Recognition of a HicB family antitoxin by a helical minibinder

A tyrosine on one of the target's helices meets both the second and third helices of the starting binder. Nearby lie a nonpolar patch and several glutamates. The target is a type II toxin-antitoxin system HicB family antitoxin from Vagococcus, and the binder has 88 residues.

Target sequence: MLKTYLAVIQEGEEGGYTVYFPDVENAYTEGDTIEETMANAQEVLGVMLAYRIEAKEPFPTQSSMVAIHDSLKPNEFAALIQVDVSQYLRASTVVKKAVTIPDWLIKRAEKEGIDLSGTLVEALKEKLGV

Starting binder sequence: MSEEEKEELRKAAAELKRKLKAALREPGRSISEIMREAYREIAPDGAELLKILVELLGAVSKSLRERGSPRKWEEVLDEVFEEVMRER

That tyrosine, Tyr51, lies against binder Tyr39, Leu50, Lys51 and Val54. Binder Met35 covers target Val47 and Met48, and binder Arg36 forms a salt bridge with target Glu43. All structures and effects on binding here are computed estimates, presumably reasonable but not measured.

Round 1. E55W replaces a glutamate in binder helix 3 that has no lasting contact with the target. The likely effect is weaker binding, and the starting design is retained. The mutant cannot be placed reliably on the target, so no contacts are available to explain the loss.

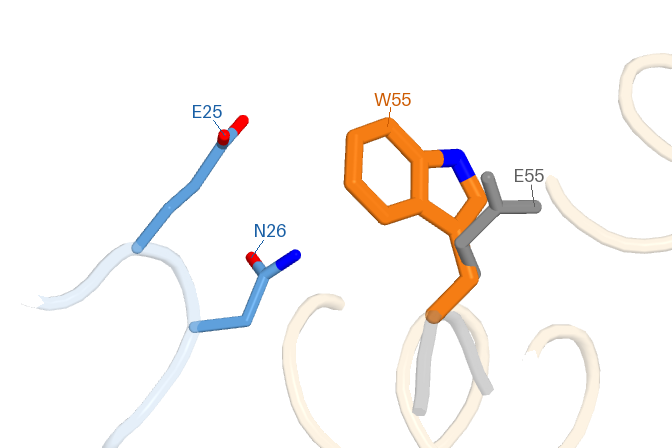
E55W near target Glu25 and Asn26, with the old side chain in gray, the new one in orange and target residues in blue. Dashes in these pictures mark polar contacts in a single prediction; some don't hold up in repeat predictions, and the text doesn't count them.

Round 2. E33S shortens a helix 2 glutamate that grazes target Glu43. The mutation is predicted to benefit binding and is carried forward. Ser33 also only grazes Glu43, but its binder neighbor Ser32 gains a hydrogen bond to that residue. Removing a negative charge probably eases the approach to the target's carboxylate.

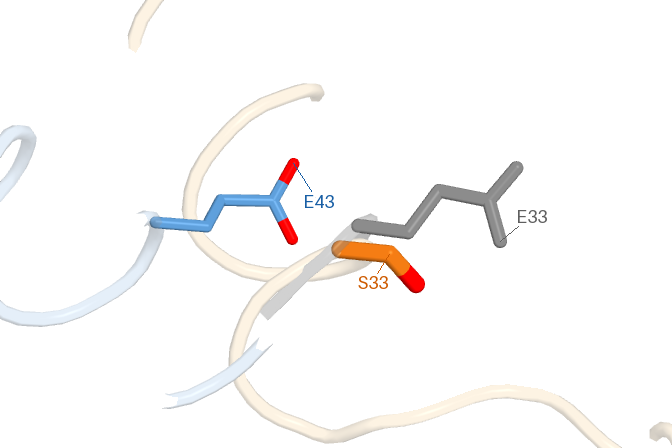
E33S beside target Glu43.

Round 3. M35E changes the helix 2 methionine that rests on target Val47 and Met48. The expected effect on affinity is detrimental, so Met35 stays. No dependable bound arrangement emerges, but a carboxylate on this nonpolar patch would presumably shed water without finding a compensating partner.

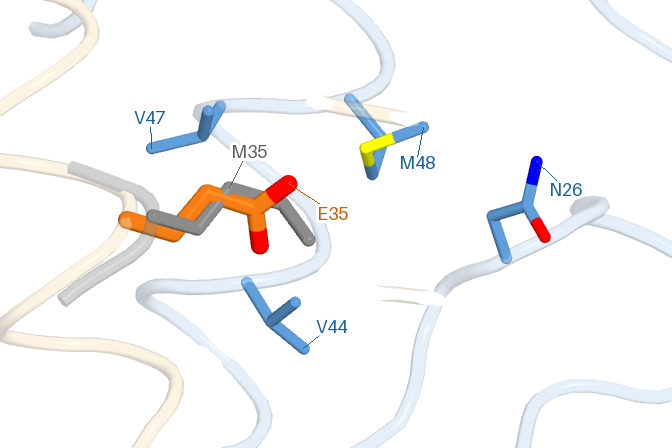
M35E with target Asn26, Val44, Val47 and Met48.

Round 4. S30D alters the loop serine just before helix 2, which lightly touches target Thr29, Glu30, Asn40 and Glu43. Binding is predicted to become much weaker, and the mutation is dropped. The complex is too uncertain to read contacts from, although a larger, negatively charged side chain plausibly fits poorly between the target's glutamates.

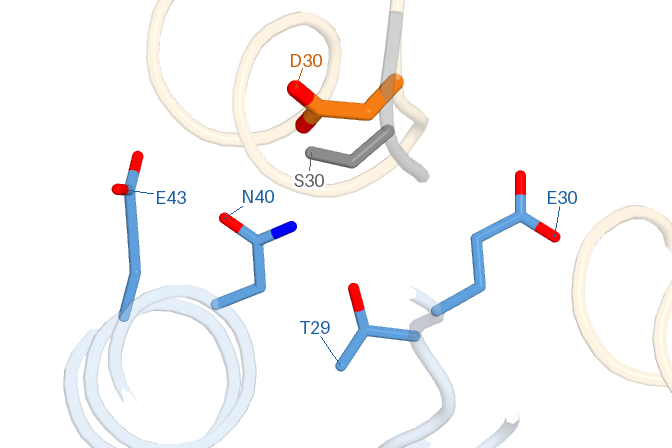
S30D with target Thr29, Glu30, Asn40 and Glu43.

Round 5. S61G and R65W arrive together in helix 3, where Ser61 lies against target Tyr28 and Arg65 brushes target Tyr20 and Tyr28. The pair is predicted to be highly beneficial for binding, and both enter the best design so far. Trp65 spreads across the target's strands, contacting Val8, Gln10, Thr18, Val19, Tyr20, Tyr28 and Glu76. Gly61 hardly reaches Tyr28, and binder Ser32 gains packing against target Asn40. The broad indole probably covers surface that arginine leaves open, and glycine may make room, but their contributions are not separated here.

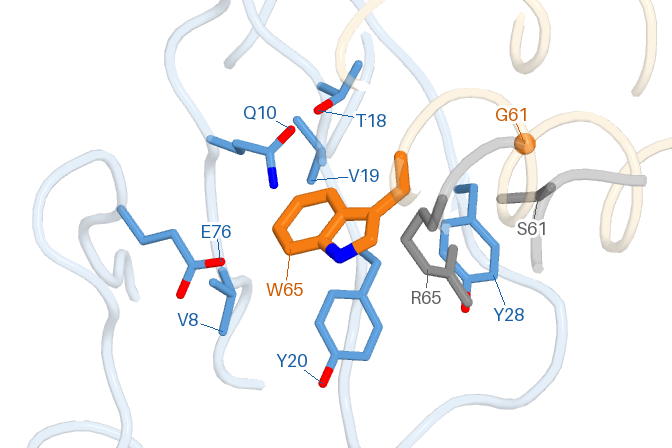
R65W and S61G with target Val8, Gln10, Thr18, Val19, Tyr20, Tyr28 and Glu76.

Round 6. R36P is combined with A43R. In helix 2, Arg36 pairs with target Glu43 and lies along Val47 and Tyr88, while binder loop residue Ala43 skims target Arg90. The expected effect on affinity is strongly detrimental, and neither mutation is kept. Pro36 still touches Glu43 and Val47 but lacks the salt bridge and the Tyr88 contact, and Arg43 merely skims Arg90. Binder Ser32 also loses hydrogen bonds to target Thr29 and Glu43. Proline may distort the helix, though the new arginine could share responsibility.

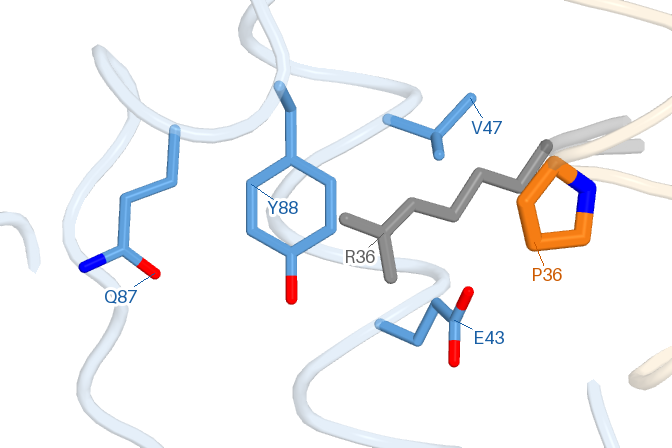
R36P with target Glu43, Val47, Gln87 and Tyr88.

Round 7. S32E and Y39R both alter helix 2. Ser32 hydrogen bonds to target Thr29, Glu43 and the Asn40 backbone; Tyr39 sits among target Val47, Ala50, Tyr51, Glu54 and Arg90. Predicted binding becomes much weaker, and the pair is discarded. Glu32 retains only a hydrogen bond to Thr29 and contact with Asn40, and binder Ile31 parts from target Glu30. Arg39 forms a salt bridge with Glu54 but leaves Tyr51 and brings its positive charge near Arg90. The new ion pair apparently cannot offset these costs, which may stem from either mutation.

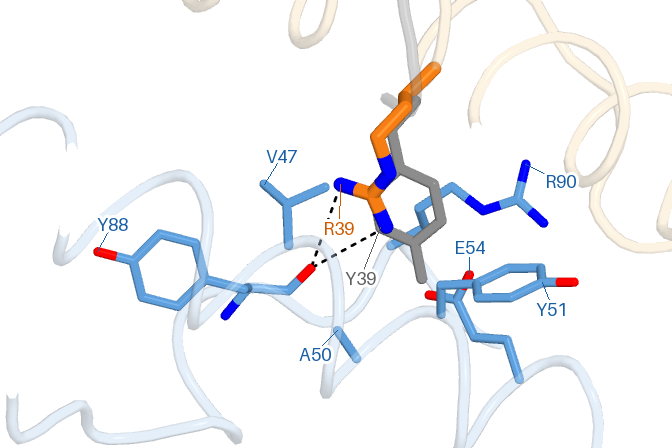
Y39R with target Val47, Ala50, Tyr51, Glu54, Tyr88 and Arg90.

Round 8. W65Y exchanges the tryptophan covering the target's strands for a smaller aromatic residue. It is predicted to be neutral for binding, and Trp65 remains. Tyr65 gives up target Val8 and Val19 but keeps the other partners, adding hydrogen bonds to target Glu76 and, through its own backbone, Gln10. Polar gains may balance the lost coverage.

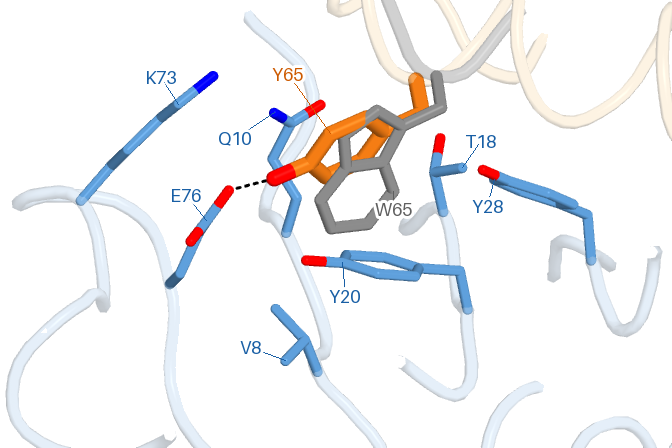
W65Y with target Val8, Gln10, Thr18, Tyr20, Tyr28 and Glu76.

Round 9. S30T adds a methyl group to the loop serine bordering target Thr29, Glu30, Asn40 and Glu43. The computed effect on affinity is detrimental, so serine is retained. Thr30 presses against Glu30, while binder Ser32 loses its packing on Asn40. Taken with the aspartate result, this suggests little tolerance for extra bulk here, even without a charge.

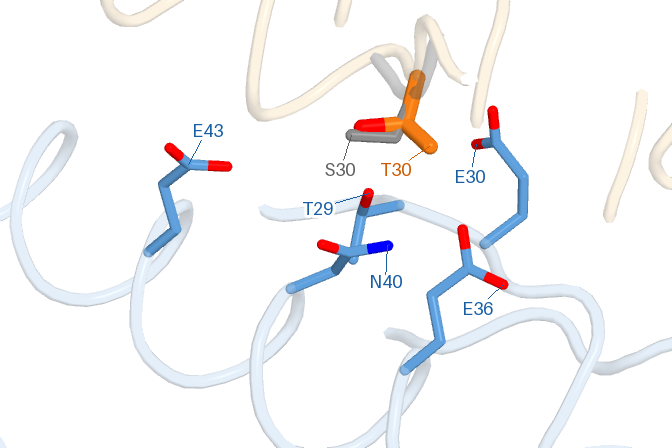
S30T with target Thr29, Glu30, Glu36, Asn40 and Glu43.

Round 10. S32R replaces the serine nestled among target Thr29, Asn40, Glu43 and Val44. The modelled effect is weaker binding, and the mutation is set aside. Arg32 touches target Ala39 and Glu43 without forming a salt bridge. The serine's hydrogen bonds disappear, as do those from the backbones of binder Ile31 and Ser33. A long side chain probably prevents the close approach these bonds require, however suitable its charge appears.

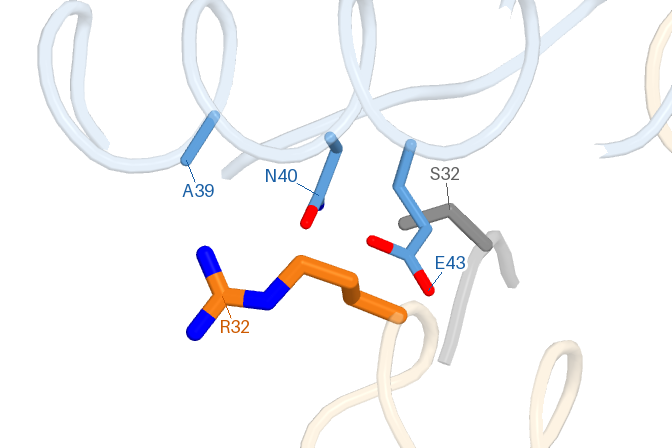
S32R with target Ala39, Asn40 and Glu43, the old binder superimposed on the new pose.

Round 11. S32A removes the hydroxyl that bonds to target Thr29, Asn40 and Glu43, while L50D replaces a helix 3 leucine resting on target Tyr51. Together they are predicted to be detrimental to binding, and neither is adopted. Ala32 preserves the backbone hydrogen bond to Thr29 and much of the packing, but no side-chain hydrogen bonds. Asp50 still meets Tyr51 and gains a salt bridge with target Arg90. The missing hydroxyl is a plausible cause, although the aspartate may contribute.

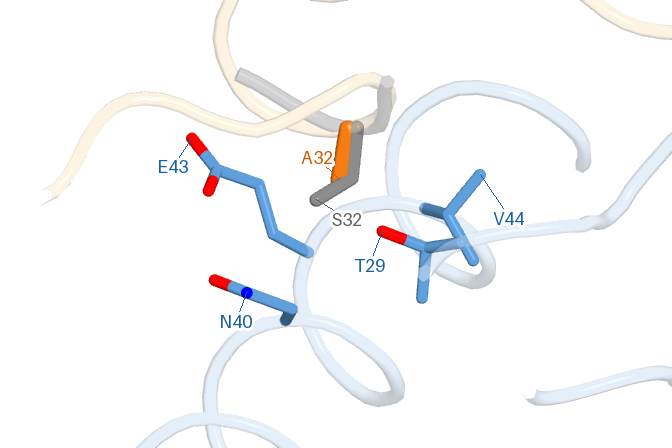
S32A with target Thr29, Asn40, Glu43 and Val44.

Round 12. W73R changes a helix 4 tryptophan that has no persistent partner on the target. The expected effect on affinity is beneficial, and the mutation joins the best design so far. Arg73 forms a salt bridge with target Glu30. Its long, positive side chain seems to add an attraction without disturbing the existing interface.

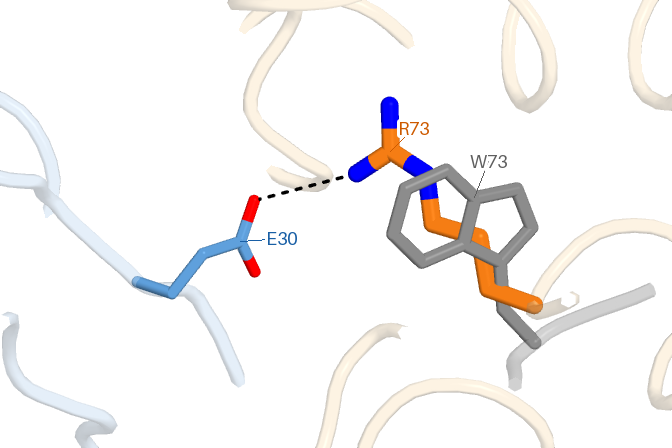
W73R beside target Glu30.

Round 13. S69P places proline in the loop between binder helices 3 and 4, where serine makes no sustained target contact. Binding is predicted to be neither stronger nor weaker, and Ser69 stays. Proline likewise finds no partner. Packing is lost elsewhere against target Asn26 and Asn40, apparently at little net cost.

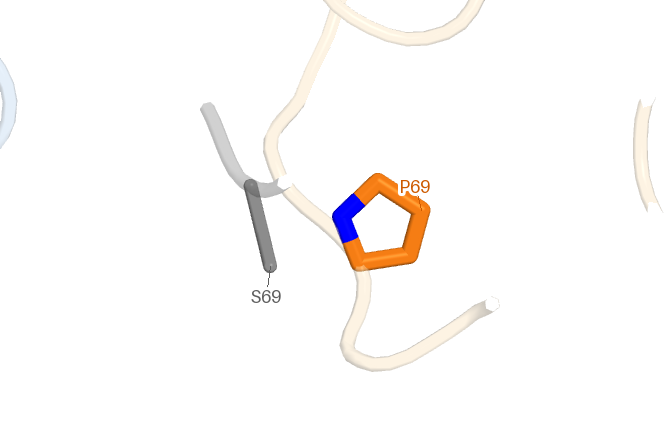
S69P, with the old binder superimposed on the new pose and no target residue near enough to draw.

Round 14. L50A trims the helix 3 leucine that lies against target Tyr51. Applied to this binder, it is predicted to improve binding and is carried forward. The alanine still reaches Tyr51, while binder Tyr39 and Val54 lose packing against target Ala50 and Asn26, respectively. These contacts do not explain the gain.

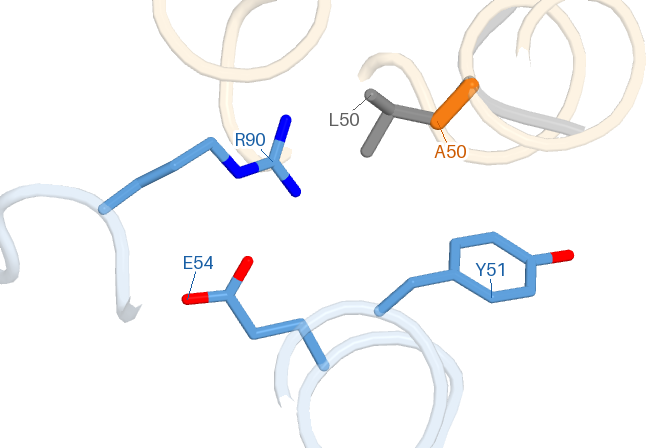
L50A with target Tyr51, Glu54 and Arg90.

Round 15. P44D replaces a binder loop proline in glancing contact with target Arg90. No effect on affinity is expected, and proline is kept. Asp44 stays at the same fringe and forms no salt bridge, suggesting that a nearby opposite charge offers little unless the groups actually meet.

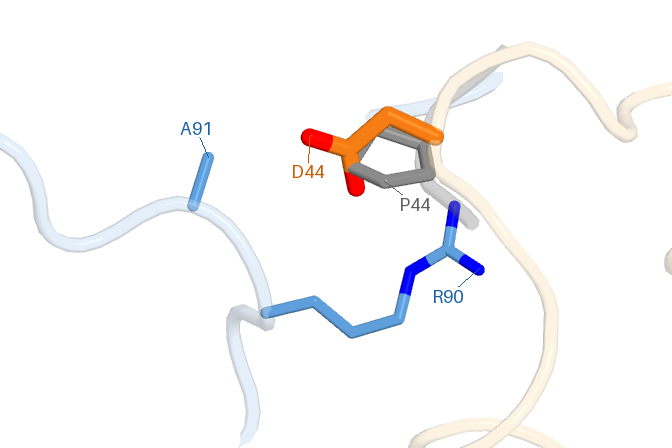
P44D with target Arg90 and Ala91.

Round 16. I31R is paired with I42Y. Ile31 in helix 2 rests on target Glu30 and bonds to it through the backbone, while the loop backbone of Ile42 bonds to target Arg90. The predicted result is much weaker binding, and both are dropped. Arg31 gains a salt bridge with Glu30 and a hydrogen bond to the target's Tyr28 backbone, but binder Ser32 loses its hold on target Thr29. Tyr42 makes no stable contact. The displaced bonds probably outweigh the new ones, though neither mutation is tested alone.

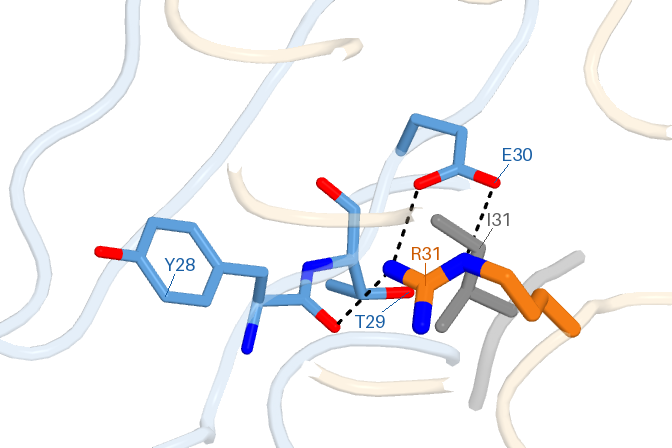
I31R with target Tyr28, Thr29 and Glu30.

Round 17. G61I puts a branched side chain where helix 3 only just meets target Tyr28. It is predicted to be highly detrimental to binding, so glycine remains. Ile61 packs against Tyr28, and the loop after binder helix 2 gains hydrogen bonds to target Arg90. However, binder Ile31 loses target Glu30, and binder Ser32 loses packing on target Thr29. The added bulk may act as a wedge that shifts the binder.

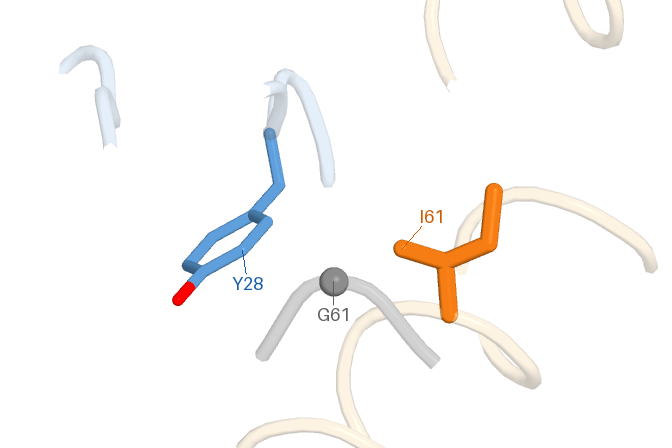
G61I beside target Tyr28.

Round 18. K51R exchanges a helix 3 lysine at the edge of target Tyr51 for another positive residue. No change in affinity is expected, and lysine is retained. Arginine touches the ring just as lightly, which probably accounts for the similar result.

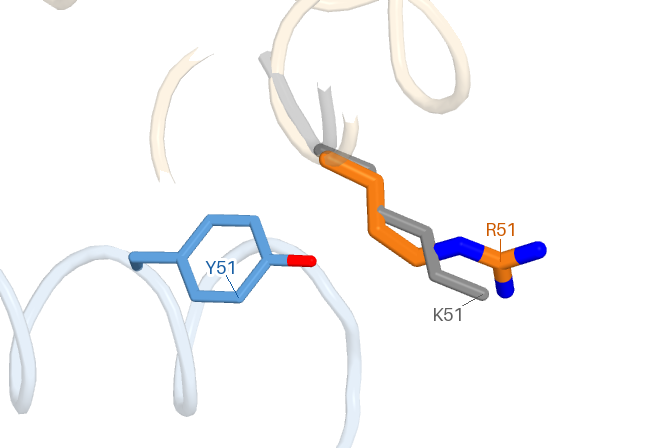
K51R beside target Tyr51.

The best design overall comes from round 14 and carries E33S, L50A, S61G, R65W and W73R. It is predicted to bind far better than the starting design, with a confidently modelled interface.

Final binder sequence: MSEEEKEELRKAAAELKRKLKAALREPGRSISSIMREAYREIAPDGAELAKILVELLGAVGKSLWERGSPRKREEVLDEVFEEVMRER

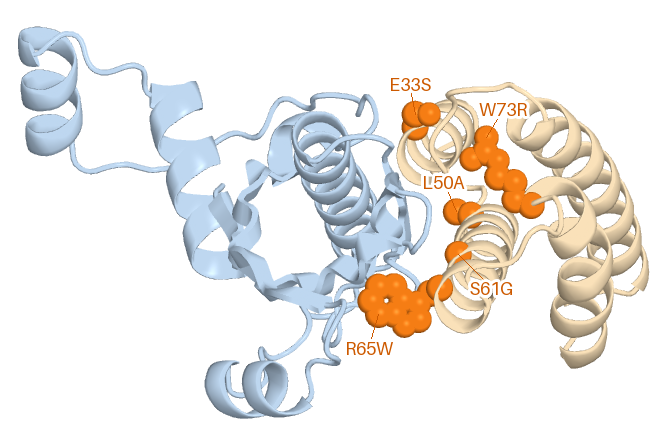
The final complex, with the target in pale blue, the binder in pale orange and side chains that differ from the start as orange spheres.

The predictions favor a close fit at the start of binder helix 2. Ser32 supplies a small hydroxyl-bearing side chain for target Thr29, Asn40 and Glu43, supported by serines at binder positions 30 and 33 and by the Ile31 backbone. Farther along, the favored design keeps nonpolar Met35 on target Val47 and Met48, positive Arg36 against target Glu43, and aromatic Tyr39 beside target Tyr51 and Glu54. The following loop offers its backbone to target Arg90.

In helix 3, the predictions favor tryptophan or tyrosine at position 65 over the target's strands, together with glycine at 61, and alanine at 50 alongside the unchanged Val54. In helix 4, they favor arginine at 73 as a partner for target Glu30. They argue against negative charge at binder positions 30, 33 and 35, extra bulk at 30, 32 and 61, and, less certainly, proline at 36. A new salt bridge appears worth having only when the hydrogen bonds around binder Ser32 survive.